# Substitutions in a nanobody designed against a PadR family regulator

The target was a PadR family transcriptional regulator from the Bacteroidota/Chlorobiota group: MITRSLATATLRPMVLALLDGRPEYGYQIIARIRKLSGGEIDWTTGTLYPFLHGLENEGLVESFWQAAESAPRRKYYRLTPAGERALEAERTQWQQVHAMLAPLFAGGR

The starting binder was a nanobody (VHH): QVQLQESGGGLVQAGGSLRLSCAVSGITFSNAILYWYRQAPGKQRELVAIIDPSGDTDYADSAKGRFTISRDNTKNTVYLQMDNLKPEDTAVYYCNAEDIDGDYWGQGTQVTVSS

The target site comprised helix residues Tyr27, Ile30, Ala31, Arg34, Thr45, Gly46, Tyr49 and His53, strand residues Trp65, Arg74, Lys75 and Tyr77, and loop residues Thr44, Pro72 and Arg73. Residues are numbered sequentially along each chain, without an antibody numbering scheme.

All structures and binding changes came from a computational model that scored predicted interfaces, and none was measured. Each round altered the best design so far, called the template. The first template was the starting nanobody, which the model could not place reliably on the target.

## Round 1: Asp52→Asn and Pro53→Leu

With Asp52→Asn and Pro53→Leu in CDR2, the nanobody was predicted to bind more weakly. The pair removed a negative charge and a backbone-constraining ring. Neither design had a dependable pose, and the two effects could not be separated.

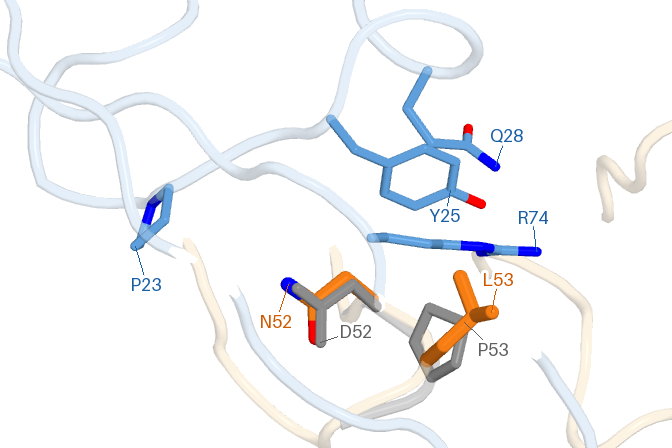
Asp52→Asn and Pro53→Leu near target Tyr25, Gln28 and Arg74, with the old binder laid onto the new pose (old side chains gray, new ones orange, target residues blue). Dashes in these pictures mark polar contacts in a single prediction; a bond that most other predictions lack is treated as absent in the text.

## Round 2: Asn31→Ile

Asn31→Ile in CDR1 left the score about level. A branched hydrocarbon replaced a polar amide, but the binder's placement stayed uncertain and the template was retained.

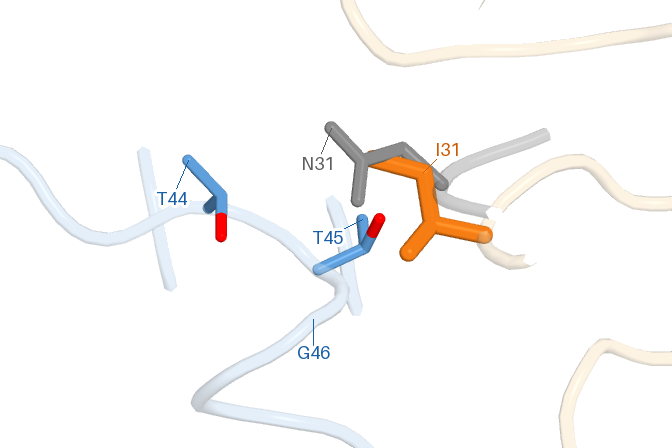
Asn31→Ile with target Thr44, Thr45 and Gly46.

## Round 3: Asp56→Asn

The CDR2 substitution Asp56→Asn was inferior by the score. Asparagine is close to aspartate in shape but neutral, which hinted that the charge mattered, although no trustworthy contacts were available to support this.

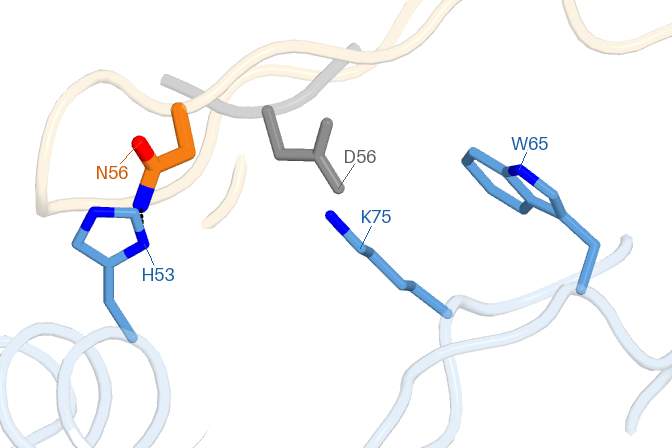
Asp56→Asn with target His53, Trp65 and Lys75.

## Round 4: Glu98→Tyr

Glu98→Tyr in CDR3 weakened predicted binding. It exchanged a flexible acid for a neutral aromatic ring. With both poses unresolved, the cause could not be traced.

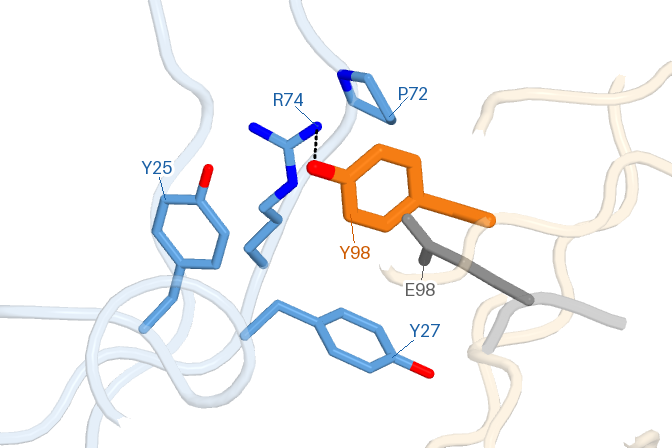
Glu98→Tyr with target Tyr25, Tyr27, Pro72 and Arg74.

## Round 5: Asp56→Leu

A variant carrying Asp56→Leu in CDR2 was predicted to bind more weakly. Again no reliable pose emerged. Both a polar and a hydrophobic neutral replacement had now fallen short, consistent with a preference for an acid here.

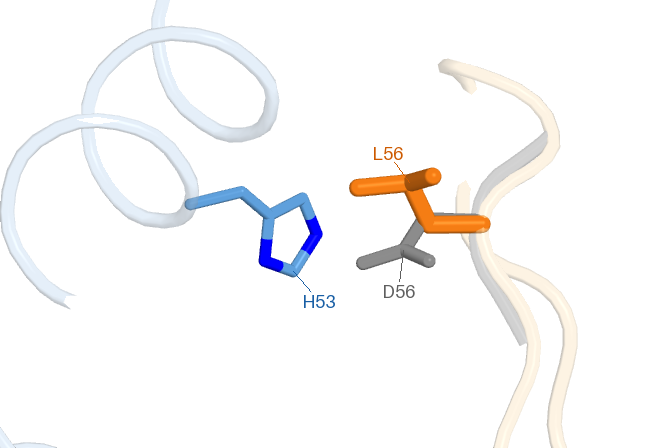
Asp56→Leu near target His53, with the old binder laid onto the new pose.

## Round 6: Asn31→Asp and Asp99→Asn

Combining Asn31→Asp in CDR1 with Asp99→Asn in CDR3 gave a design predicted to bind far more tightly, and it became the template. The model now placed the binder with confidence. Asp31 made a backbone hydrogen bond to target Tyr27, and it both packed against and hydrogen-bonded to target Thr45. Asn99 only grazed target Tyr27.

A short carboxylate is a good acceptor for a threonine hydroxyl, so Asp31 plausibly helped. Removing the charge at position 99 may also have mattered, and neither substitution could be credited alone.

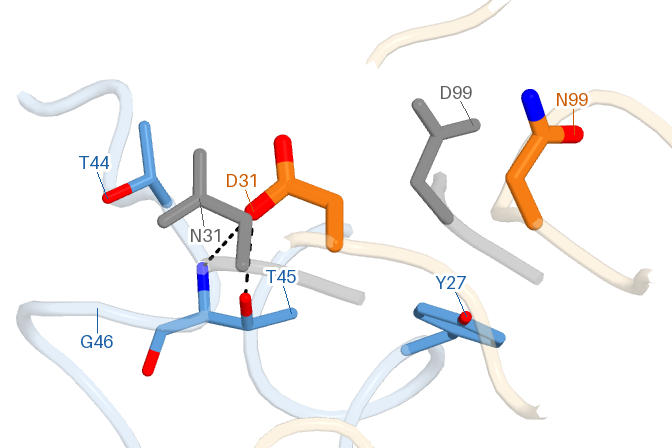
Asn31→Asp and Asp99→Asn with target Tyr27, Thr44, Thr45 and Gly46.

## Round 7: Ile33→Phe and Pro53→Ile

Ile33→Phe in CDR1 together with Pro53→Ile in CDR2 proved far inferior by the score. In the template, Ile33 lay against target Tyr27 and made a backbone hydrogen bond to it, while Pro53 rested on target Thr45 and Tyr49. The variant had no well-defined pose. Both replacements were larger, so crowding at either position was a possible cause.

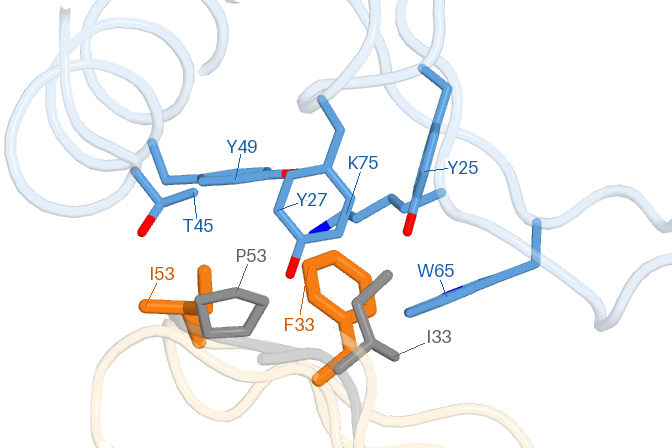
Ile33→Phe and Pro53→Ile with target Tyr27, Thr45, Tyr49, Trp65 and Lys75.

## Round 8: Asp56→Tyr and Asn99→Arg

Predicted binding fell sharply with Asp56→Tyr in CDR2 and Asn99→Arg in CDR3, and the pose became uncertain. Asp56 had packed against target Lys75 and formed a salt bridge with it, which tyrosine cannot do. That pairing could also explain the earlier results at position 56. However, Arg99 brought a positive charge toward an already basic site and may have shared responsibility.

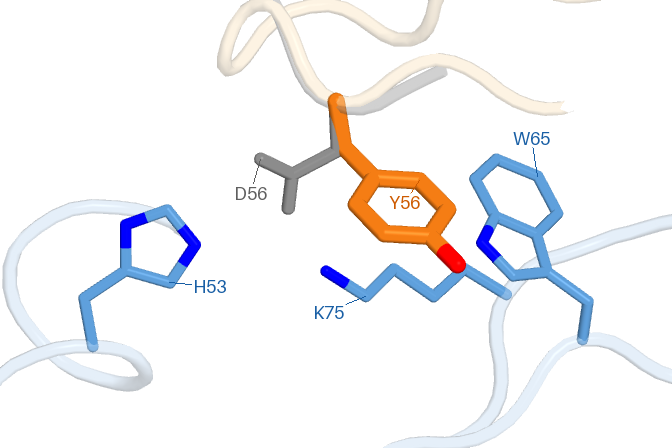
Asp56→Tyr with target His53, Trp65 and Lys75, the variant laid onto the earlier design's pose.

## Round 9: Ile50→Phe

After Ile50→Phe in CDR2, the nanobody was predicted to bind more weakly. Ile50 had contacted target Trp65 and Arg73, whereas Phe50 contacted Trp65 and Lys75, and the pose shifted.

Binder Ile33 lost its backbone hydrogen bond to target Tyr27 and gained packing on Tyr49. Binder Tyr35 lost its hydrogen bond to the target Arg73 backbone and moved from Pro72 to Arg74, while binder Tyr37 met Pro72. The ring probably needed more room than was available, and the new packing did not appear to repay the lost hydrogen bonds.

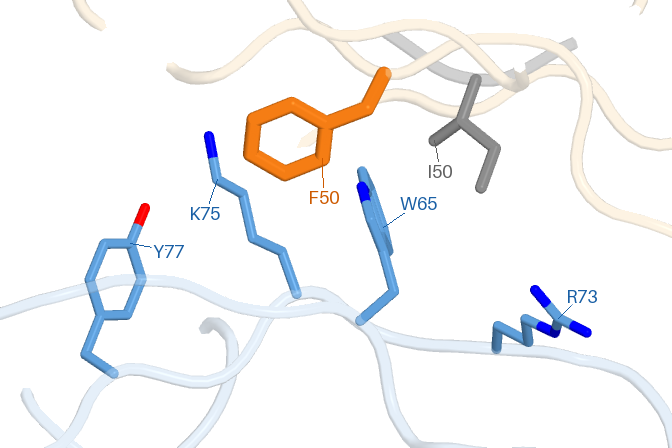
Ile50→Phe with target Trp65, Arg73, Lys75 and Tyr77.

## Round 10: Asp31→Tyr

Asp31→Tyr in CDR1 scored as inferior to the template. Tyr31 kept the backbone hydrogen bond to target Tyr27 and made another to Thr45. It lost the aspartate's side-chain bond and packing with Thr45, leaning on target Thr44 instead. This suggested that a short acceptor suited the threonine better than a long aromatic side chain.

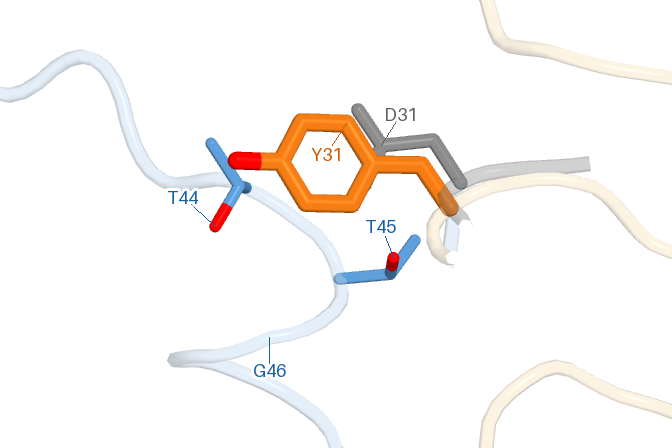
Asp31→Tyr with target Thr44, Thr45 and Gly46.

## Round 11: Ile50→Val

The Ile50→Val variant in CDR2 was predicted to bind more tightly and was adopted as the template. Valine, one carbon smaller, still packed on target Trp65 but no longer reached Arg73, which now packed against binder Asp58. Taken with the phenylalanine result, this suggested that less bulk at position 50 let the arginine settle against an acidic partner.

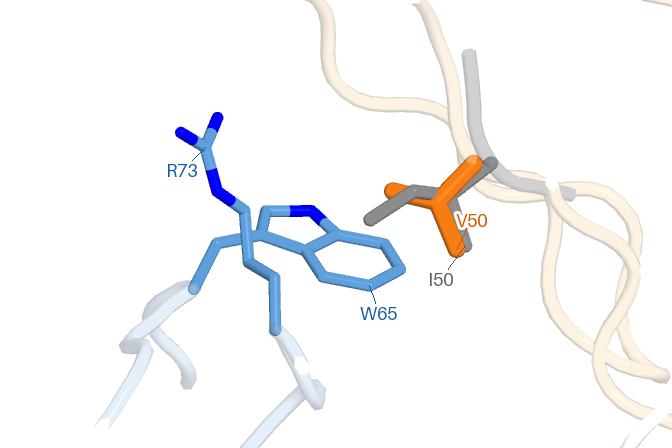
Ile50→Val with target Trp65 and Arg73.

## Round 12: Tyr35→Leu

Tyr35→Leu in CDR1 led to much weaker predicted binding, and the model could no longer settle on a pose. Tyr35 had packed on target Pro72 and hydrogen-bonded to the backbone of Arg73. Leucine offers neither a flat ring for the proline nor a hydroxyl for the backbone, so it probably failed to hold this target loop.

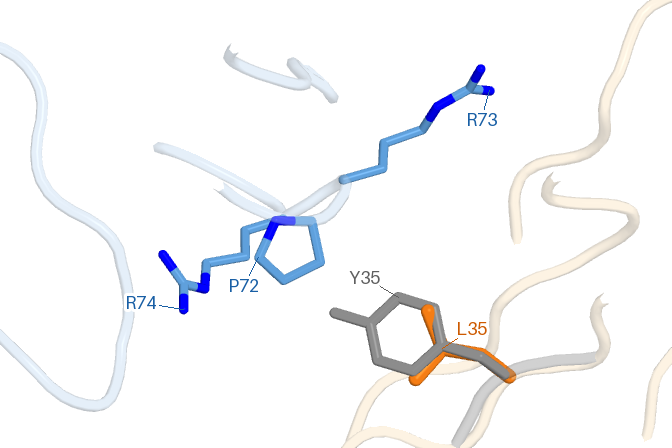
Tyr35→Leu with target Pro72, Arg73 and Arg74, the variant laid onto the earlier design's pose.

## Round 13: Asp58→Trp and Asn99→Tyr

The pair Asp58→Trp in CDR2 and Asn99→Tyr in CDR3 was far inferior by the score. Asp58 had lain against target Trp65 and Arg73 and formed a salt bridge with the arginine, while Asn99 had only brushed target Tyr27. No dependable pose remained. Replacing the charged partner with a bulky indole was a likely cause, but Tyr99 could not be excluded.

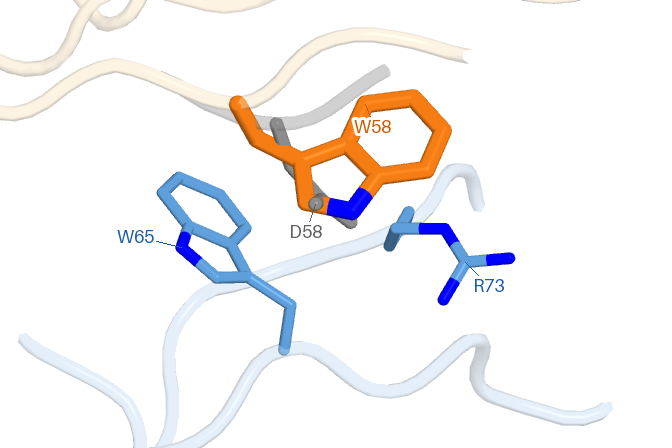
Asp58→Trp with target Trp65 and Arg73.

## Round 14: Ile33→Gln

Ile33→Gln in CDR1 was superior by the score and was carried forward. Gln33 preserved both the packing and the backbone hydrogen bond with target Tyr27, and added a hydrogen bond to the backbone of target Arg73. Its methylene groups can lie against a ring while its amide reaches a polar partner, so it appeared to link the target's helix and loop.

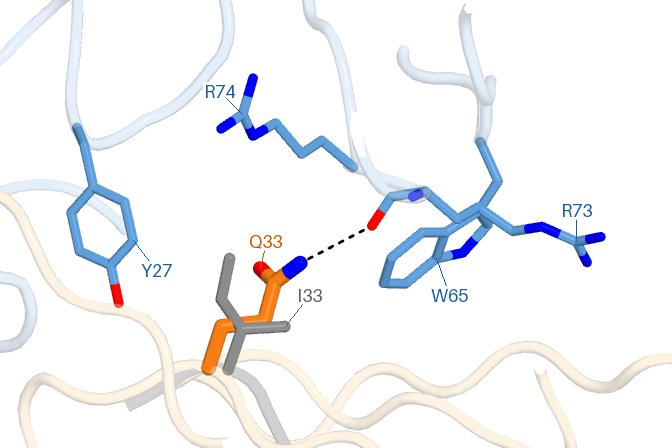
Ile33→Gln with target Tyr27, Trp65, Arg73 and Arg74.

## Round 15: Pro53→Asp

With Pro53→Asp in CDR2, the binder was predicted to bind far more weakly. Asp53 still touched target Tyr49 but lost proline's contact with Thr45. Binder Ser54 also left Tyr49, and binder Gln33 lost its bond to the target Arg73 backbone. A new salt bridge between binder Asp52 and target Lys75 did not compensate. Proline probably supplied both a compact nonpolar surface and a fixed loop shape, a reading compatible with the paired leucine and isoleucine variants.

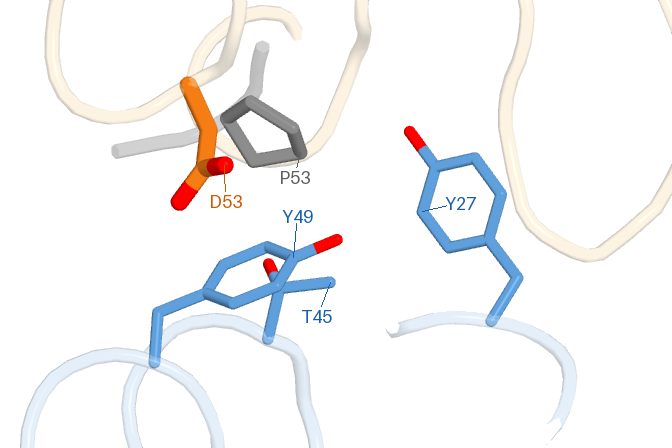
Pro53→Asp with target Tyr27, Thr45 and Tyr49.

## Round 16: Gln33→Leu

Gln33→Leu in CDR1 was far inferior by the score and left the binder's placement unresolved. Leucine cannot reproduce glutamine's side-chain bond to the target Arg73 backbone. That was unlikely to be the whole reason, because isoleucine also lacked the bond yet supported a pose. Leucine's different branching may have fitted poorly beside target Tyr27, but the contacts did not establish this.

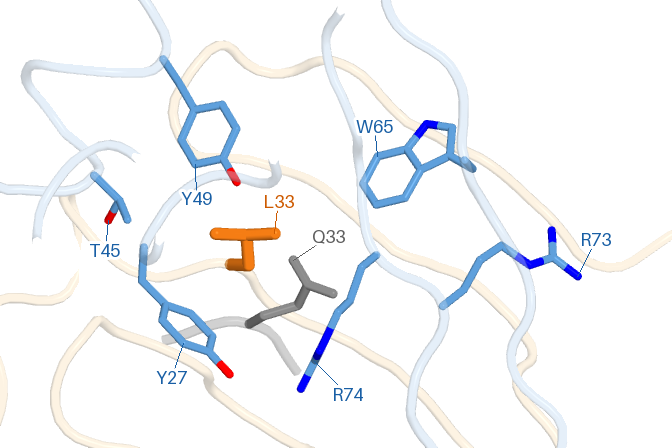
Gln33→Leu with target Tyr27, Thr45, Tyr49, Trp65, Arg73 and Arg74.

## The best design and the target's preferences

The best design came from round 14 and carried Asn31→Asp, Ile33→Gln, Ile50→Val and Asp99→Asn. It had a confidently modelled interface and was predicted to bind far more tightly than the starting nanobody.

Its sequence was: QVQLQESGGGLVQAGGSLRLSCAVSGITFSDAQLYWYRQAPGKQRELVAVIDPSGDTDYADSAKGRFTISRDNTKNTVYLQMDNLKPEDTAVYYCNAENIDGDYWGQGTQVTVSS

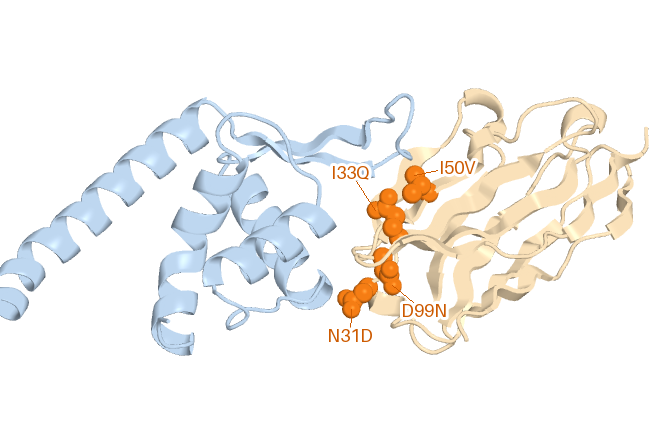
The whole final complex, with the target pale blue, the binder pale orange and side chains that differ from the start as orange spheres.

In CDR1, the predictions favored polar groups with the right reach: a short acceptor at position 31 for target Thr45, glutamine at 33 spanning target Tyr27 and the Arg73 backbone, and tyrosine at 35 for the target's Pro72–Arg73 loop. In CDR2, they favored compact nonpolar residues, with Val50 on target Trp65 and Pro53 on target Thr45 and Tyr49.

Acids matched the target's basic residues. Binder Asp56 paired with Lys75, Asp58 with Arg73, and Glu98 with Arg74, although Asp58 was only replaced as part of a pair. Binder Ile100 covered target Tyr27, Ile30 and Ala31, framework Leu47 packed on target Arg73, and Thr57 and Tyr59 made backbone hydrogen bonds to target Trp65 and Arg73, respectively. These supporting positions were never varied.

The predictions argued against aromatic bulk at binder positions 31 and 50, leucine at 33 or 35, an acid in place of Pro53, and removal of the acids facing the target's lysine and arginines.